Client: The target is a DUF2188 domain-containing protein from a Thermoleophilaceae bacterium: MKAQTTLIYFGGSDTDPVWVNGTPEDIGASIQEASRARELLNASSPRGLDVRINPERVTFIRAGKDVEVPE

The starting nanobody, numbered sequentially, is: QVQLQESGGGLVQAGGSLRLSCAASGSLFRKHELGWYRQAPGKQRELVAAIASVGIPMYANSVKGRFTISRDNAANTVYLQMNSLKPEDTAVYYCNVFRRDESGRTTEYWGQGTQVTVSS

Structure prediction before any mutation:
């Protein structure tokens, strides 16, 4: 089974985006909500760890490749 | 080609501290996510900490507040500071270098492992 992911980009030319579970639509909405609330975004990585993201540091997002989810 | 070598493991009493290091040879890994897995006897290997290329650290719940991951890109080295160690932390710890590019292609390298043993 496949699940959607999102790539979250920050400023700076020497870094890769952060890879998280969830659709770009859901992650985008969550970024906006966290920014309005002045909170960190809570997300999870496809490798199974939680990640806390400062929404003020995000430049843009895009769809990542789907990942296999155990059935 | 990337070769990874862990160091800093050993025997320590519960409540003690260890600092693990993993040095890479060959190429810069500035754009890679760096991580530490561990595997206890009879258990599956688990990811306990990772640090994104942008420097955002991530932790498993079992180690939050006790372990700190950091990276030194100039030295091609990732560290795991392990404090307040418990017997349950006893495992072989593996360094992991991981990158997933925009097309979804993955590159992954593993170290050979270093034993951490925490006595009660």
């Amino acid at each position: 089974m496949k699940a959607q992911t999102t790539l979250i980009y920050f400023g700076g030319s020497d870094t890769d985006p952060v890879w998280v579970n969830g659709t770009p639509e859901d992650i985008g909405a969550s970024i906006q909500e966290a920014s309005r609330a002045r909170e960190l975004l809570n997300a999870s990585s496809p490798r199974g760890l939680d990640v806390r993201i400062n929404p003020e540091r995000v430049t843009f997002i895009r769809a990542g490749k789907d990942v296999e989810v155990p059935e | 080609q990337v070769q990874l070598q862990e160091s800093g493991g050993g025997l320590v009493q519960a409540g003690g501290s260890l600092r693990l290091s993993c040095a890479a040879s060959g190429s810069l890994f500035r754009k890679h996510e760096l991580g530490w897995y561990r595997q206890a006897p009879g258990k599956q290997r688990e990811l306990v900490a990772a640090i994104a290329s942008v420097g955002i650290p991530m932790y498993a719940n079992s180690v939050k507040g006790r372990f700190t991951i950091s990276r030194d890109n100039a030295a091609n080295t990732v560290y795991l500071q392990m404090n307040s160690l418990k017997p349950e932390d006893t495992a072989v710890y593996y360094c992991n270098v991981f990158r997933r590019d925009e097309s979804g292609r993955t590159t992954e390298y593993w170290g050979q492992g270093t034993q951490v043993t925490v006595s009660s």

Consultant: All structures and binding effects here are computed, not measured, and may be mistaken.

Client: What does Arg100→Gly + Glu102→Trp + Ser103→Ala do in the binder's CDR3?

Consultant: It far outperforms the start in silico and becomes the template for further substitutions. Glu102 bonded to target Tyr9 and Arg62; tryptophan instead lies against target Leu7, Pro17 and Trp19 and hydrogen-bonds to Asp16. Arg100's contacts with target Trp19 and Lys65 disappear, binder Asp101 pairs with that lysine, and Ala103 makes no lasting contact. Covering the nonpolar patch probably helps, though no substitution is tested alone.

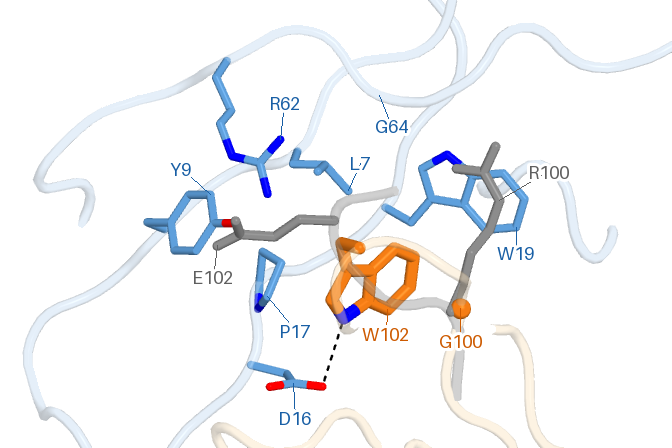
Glu102→Trp + Arg100→Gly, with old side chains gray, new ones orange, and target residues including Leu7, Pro17 and Trp19 blue. Dashes in these pictures mark polar contacts in a single prediction; the text goes by what most predictions agree on, which may be fewer bonds.

Client: And Leu34→Ile + Phe98→Tyr + Trp102→Glu?

Consultant: That comes out far behind in the prediction, with no reliable placement on the target. Leu34 had no stable contact, but Phe98 rested on target Trp19 and Arg47, and glutamate is presumably a poor replacement for tryptophan on the nonpolar patch.

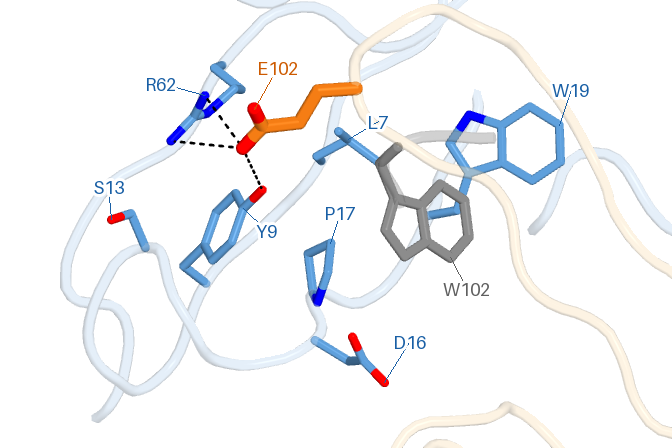
Trp102→Glu beside target Leu7, Pro17 and Trp19.

Client: What about Ser53→Leu + Tyr59→Phe in CDR2?

Consultant: The pair is predicted to impair binding severely, and the pose is uncertain. Leucine cannot reproduce Ser53's hydrogen bond to the backbone of target Asp16 and may crowd it. Tyr59 only grazed target Leu49 and Asp50.

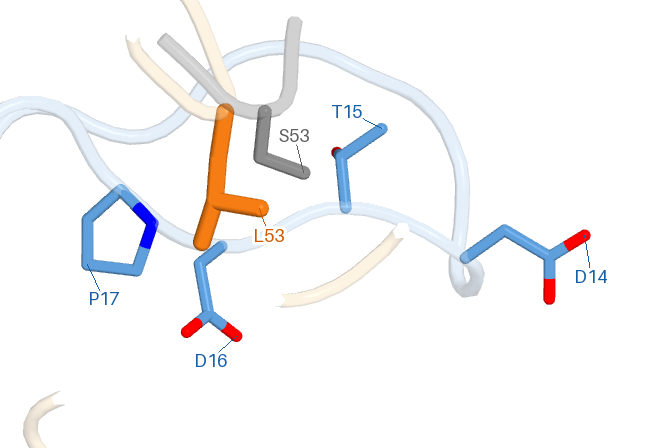
Ser53→Leu, overlaid on the template's pose, near target Thr15 and Asp16.

Client: How does Met58→Tyr + Tyr59→Ser fare?

Consultant: It underperforms badly in silico, yielding no trustworthy complex. Flexible Met58 fitted against target Leu49 and Val51, where a rigid ring may sit poorly, though shrinking its neighbour could also matter.

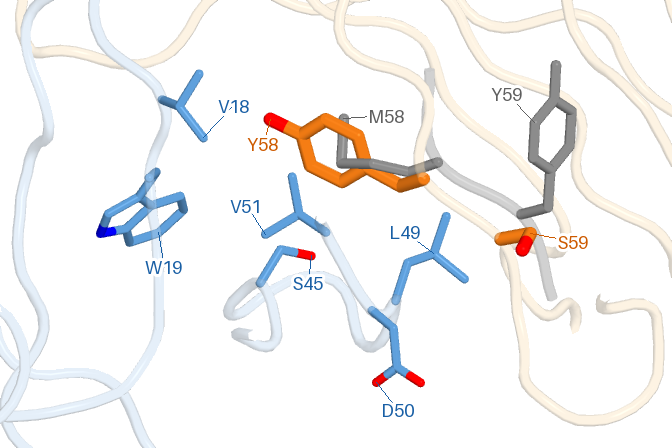
Met58→Tyr + Tyr59→Ser near target Leu49, Asp50 and Val51.

Client: Next, Ser53→Ala + Val54→Lys + Arg99→Lys?

Consultant: This falls far behind in the prediction and finds no dependable pose. Alanine lacks Ser53's bonding hydroxyl, and Lys54 puts charge where valine met target Phe10 and Thr15. Lys99 keeps the charge that paired with target Asp16, but changes its geometry.

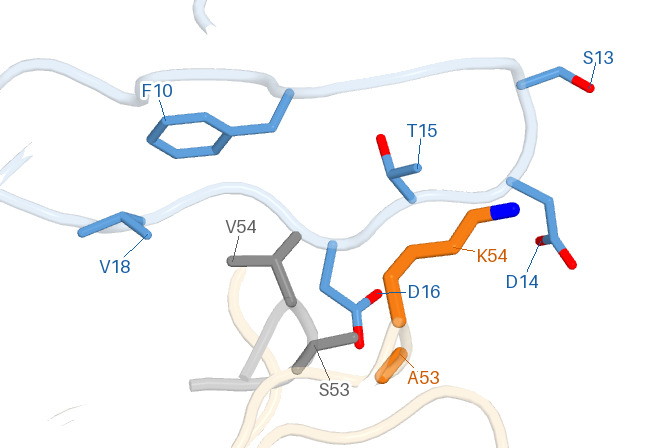
Val54→Lys + Ser53→Ala near target Phe10, Thr15 and Asp16.

Client: What happens with Ile56→Pro + Asp101→Phe?

Consultant: Binding is predicted to be greatly impaired, with the docking unresolved. Proline may distort CDR2 where Ile56 touched target Phe10, and phenylalanine cannot keep Asp101's salt bridge to target Lys65.

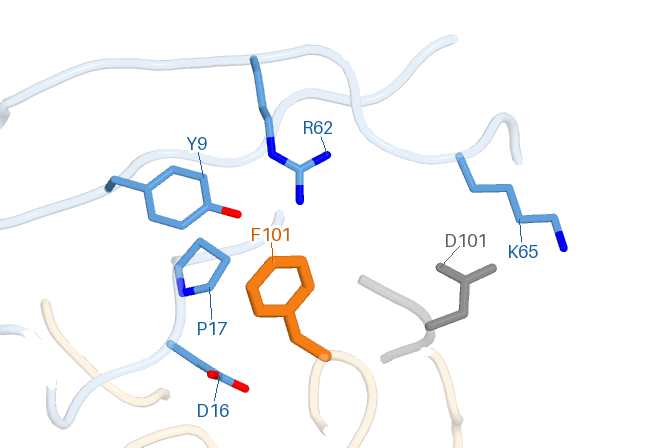
Asp101→Phe, overlaid on the template's pose, near target Arg62 and Lys65.

Client: And Glu33→Asp + Met58→Lys + Asp101→Gln?

Consultant: It heavily underperforms the template in silico, without a credible pose. Aspartate shortens the side chain that paired with target Arg47, lysine brings charge to hydrophobic target Leu49 and Val51, and glutamine neutralizes the partner of target Lys65. Any could contribute.

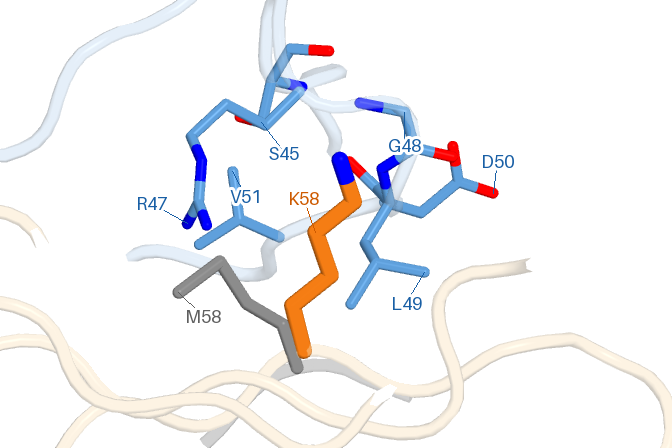
Met58→Lys, overlaid on the template's pose, near target Leu49 and Val51.

Client: What of Arg30→His + Ile56→Trp + Phe98→Gln?

Consultant: The prediction puts it far behind and cannot place it reliably. Arg30 touched target Asp14. Tryptophan may be too bulky beside target Phe10, while glutamine removes the ring that lay against target Trp19 and Arg47.

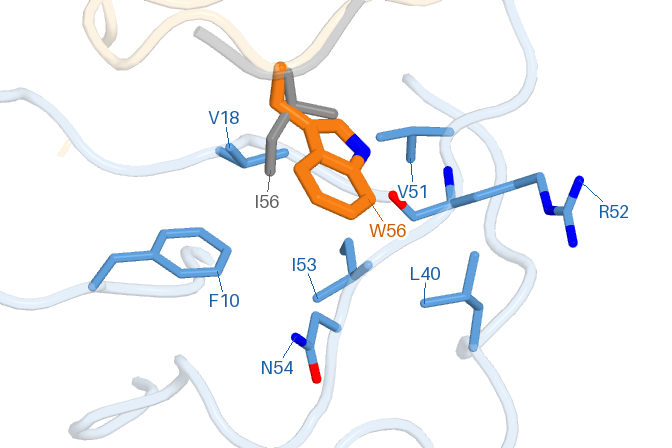
Ile56→Trp, overlaid on the template's pose, near target Phe10 and Val51.

Client: How about Lys31→Tyr + Phe98→Tyr?

Consultant: Together they are predicted to impair binding sharply. CDR1 loses a positive charge beside target Asp14, and binder position 98 gains a hydroxyl that may not fit. With no settled pose, the cause stays open.

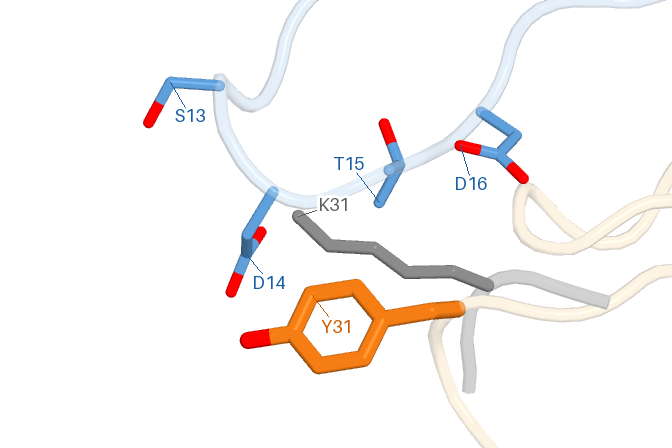
Lys31→Tyr near target Asp14 and Asp16.

Client: Then Leu34→Met + Phe98→Tyr + Trp102→Gly?

Consultant: It underperforms by a wide margin in silico. Gly102 makes a backbone hydrogen bond with target Lys65 but gives up the nonpolar patch, plausibly a costly trade. Tyr98 keeps target Arg47 and loses Trp19, Met34 makes no lasting contact, and binder Ser53 loses its hydrogen bond.

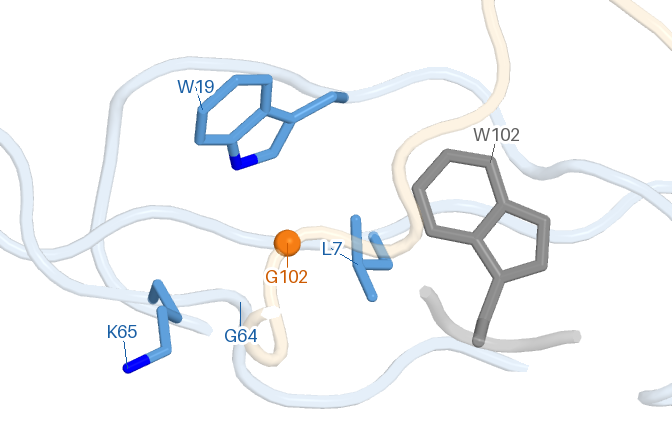
Trp102→Gly, with the template overlaid on the new pose, near target Leu7, Trp19 and Lys65.

Client: What does Phe98→Gln + Asp101→Tyr + Trp102→Lys give?

Consultant: A design far behind in the prediction. Tyr101 takes over the nonpolar patch, Lys102 bonds to the backbone of target Ser13, and Gln98 bonds to target Arg47. These apparently cannot offset losing Phe98's packing, Asp101's salt bridge and binder Tyr37's hydrogen bond to Arg47.

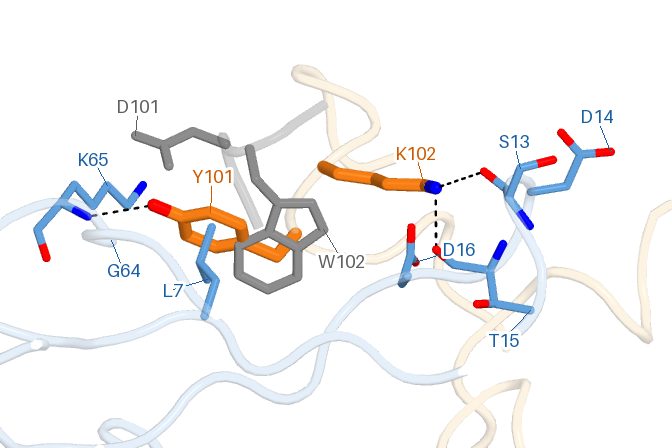
Trp102→Lys + Asp101→Tyr near target Leu7, Ser13 and Lys65.

Client: And Lys31→Ser + Phe98→Tyr?

Consultant: In silico, it underperforms greatly. Lys31 rested against target Asp14, which the short serine only brushes. Tyr98 again lacks the contact with target Trp19, and binder Asn96 stops bonding to target Arg47. Either substitution could be responsible.

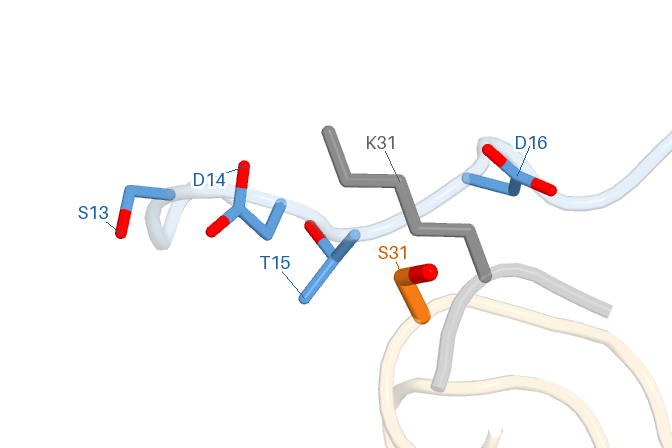
Lys31→Ser near target Asp14 and Asp16.

Client: What about Lys31→Arg + Tyr59→Phe?

Consultant: This is predicted to improve binding and becomes the template. Arg31 adds a salt bridge to target Asp14, which lysine only touched, perhaps because the broad guanidinium group reaches the carboxylate more easily. Phe59 still just skims target Leu49 and Asp50, while framework Lys64 gains packing against Asp50. Since Phe59 is tolerated here, Ser53→Leu looks the likelier culprit in the third round.

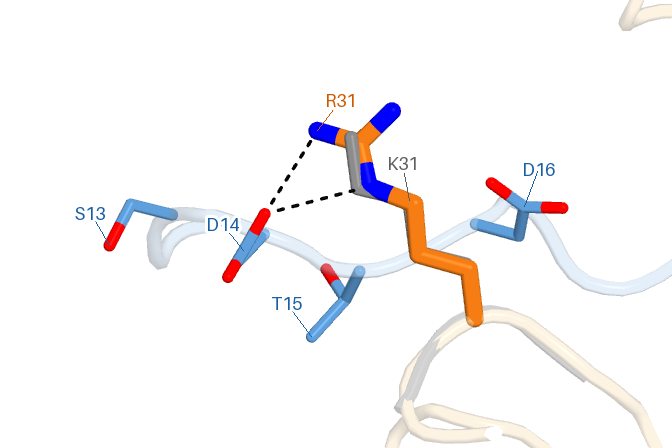
Lys31→Arg near target Asp14 and Asp16.

Client: How does Trp102→Pro + Ala103→Ser + Gly104→Arg do?

Consultant: It comes out far behind the new template in the prediction. Pro102 holds the nonpolar patch but loses target Asp16. Ser103 and Arg104 newly reach target Lys65, while binder Glu33 loses packing and Tyr37 a hydrogen bond at target Arg47. These mixed changes don't readily explain so large a drop.

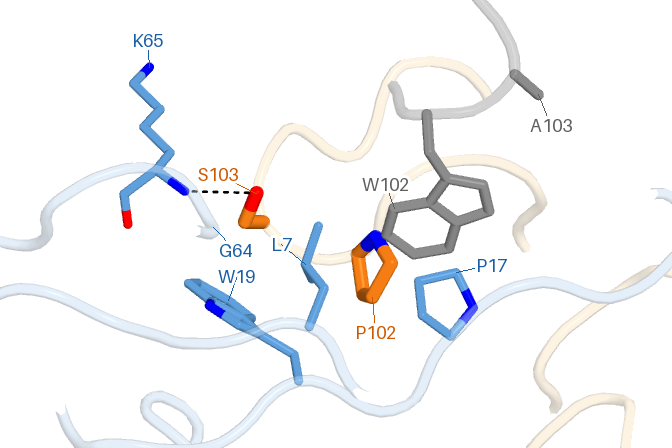
Trp102→Pro + Ala103→Ser, with the template overlaid on the new pose, near target Trp19 and Lys65.

Client: And Glu33→Ser + Trp102→Pro + Gly104→Arg?

Consultant: That outperforms the template in silico and replaces it. The pose shifts: binder position 33 trades its salt bridge with target Arg47 for a hydrogen bond to Asp16, and Pro102 sits against target Trp19 and Lys65. The backbone of binder Arg99 and Gly100 now bonds to Arg47, with Gly100 also reaching Asp16.

Those bonds may outweigh the loss of Arg31's salt bridge and the Tyr37 and Ser53 hydrogen bonds, as well as Arg104's approach to the similarly charged target Arg62. This differs from the previous round in both Ser33 and Ala103, so neither earns sole credit.

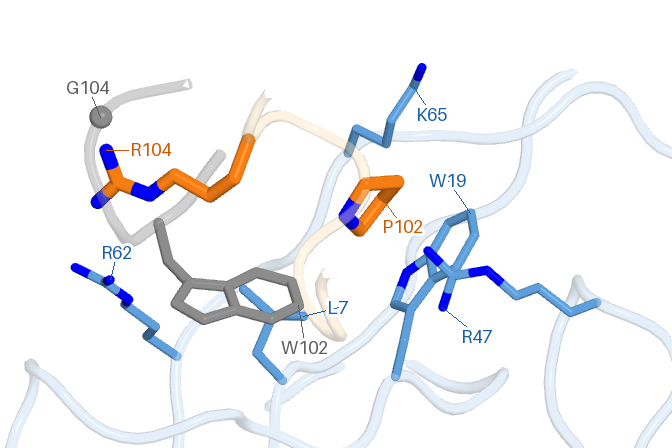
Trp102→Pro + Gly104→Arg, with the previous template overlaid on the new pose, near target Trp19, Arg62 and Lys65.

Client: What follows from Ala52→Val + Phe98→Ile + Pro102→Ala?

Consultant: It is predicted to impair binding strongly, and no convincing pose emerges. Ala52 lightly touched target Val18, so valine may crowd it. Isoleucine lacks a flat face for target Arg47, and alanine offers target Trp19 and Lys65 less surface than proline.

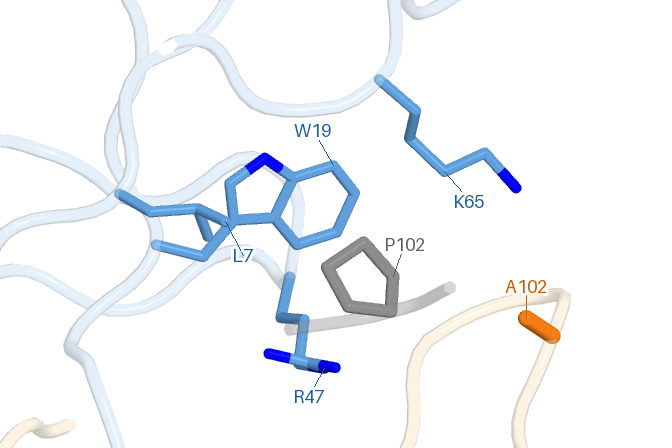
Pro102→Ala, overlaid on the template's pose, near target Trp19 and Lys65.

Client: How about Arg30→Tyr + Phe98→Tyr + Asp101→Phe?

Consultant: It lands far behind in the prediction, its placement uncertain. Arg30 has no stable contact in this template, so suspicion falls on altering Phe98 against target Arg47 or enlarging Asp101 against target Leu7 and Pro17.

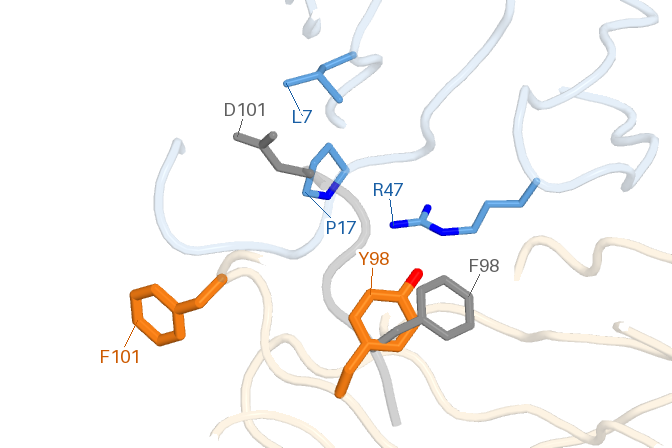
Asp101→Phe + Phe98→Tyr, overlaid on the template's pose, near target Leu7, Pro17 and Arg47.

Client: And Ile56→Leu + Arg99→Glu + Gly100→Lys?

Consultant: The variant underperforms severely in silico and lacks a reliable pose. Reversing a charge and replacing glycine may disturb the backbone that bonds to target Asp16 and Arg47. Leucine also reshapes the side chain facing target Phe10.

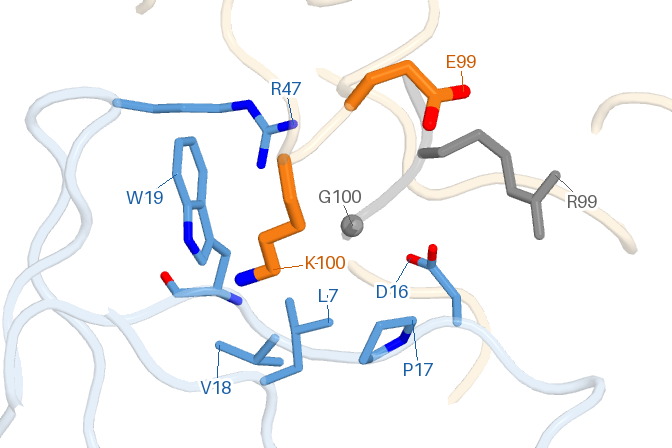
Gly100→Lys + Arg99→Glu, overlaid on the template's pose, near target Asp16 and Arg47.

Client: What about Phe59→Leu + Arg99→Ser + Gly100→Ser?

Consultant: It comes out far behind in the prediction. Leu59 keeps the backbone bond to target Asp50, and Ser99 keeps target Arg47 while adding Asp16. Ser100 gains target Pro17 but loses glycine's bond to Arg47. That loss may matter, though the contacts hardly account for the size of the drop.

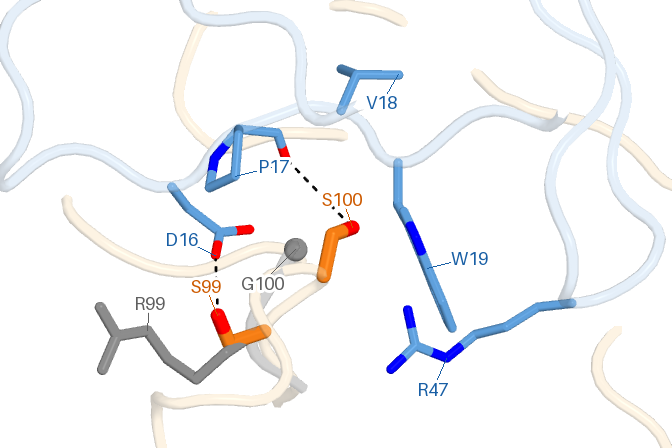
Gly100→Ser + Arg99→Ser near target Asp16, Pro17 and Arg47.

Client: Which design is best overall?

Consultant: The fifteenth round's template, far ahead of the start in the prediction and with a confidently modelled interface. It carries Lys31→Arg + Glu33→Ser + Tyr59→Phe + Arg100→Gly + Glu102→Pro + Ser103→Ala + Gly104→Arg.

Its sequence is: QVQLQESGGGLVQAGGSLRLSCAASGSLFRRHSLGWYRQAPGKQRELVAAIASVGIPMFANSVKGRFTISRDNAANTVYLQMNSLKPEDTAVYYCNVFRGDPARRTTEYWGQGTQVTVSS

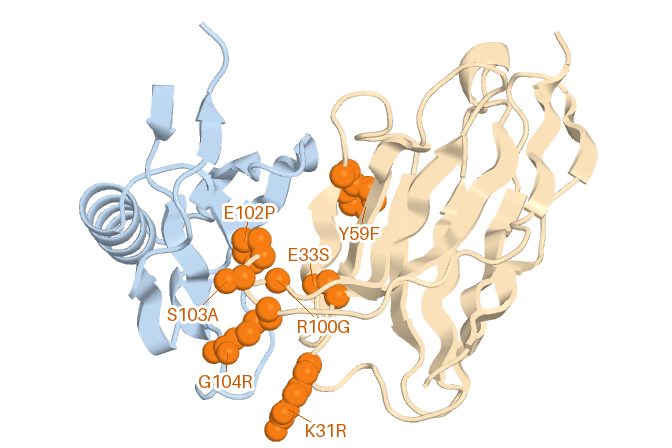
The final complex, with the target pale blue, the binder pale orange and side chains changed from the start as orange spheres.

Client: So what does this target want from a binder?

Consultant: The predictions favor moderately sized hydrophobic side chains: binder Val54 and Ile56 on target Phe10, binder Met58 on target Leu49 and Val51, and framework Leu47 on target Arg47 and Leu49. In CDR3 they favor Phe98 against target Arg47, glycine at 100 for backbone bonds to target Asp16 and Arg47, and compact Asp101 and Pro102 over target Leu7, Pro17 and Trp19. Binder Ser33 offers a hydroxyl to target Asp16, while binder Lys64 and the Phe59 backbone hold target Asp50.

They disfavor charge or large rings at the hydrophobic CDR2 positions, and every variant replacing Phe98 or Asp101 falls far behind, even with the conservative Phe98→Tyr. Because substitutions always come in groups, each of these preferences remains an inference.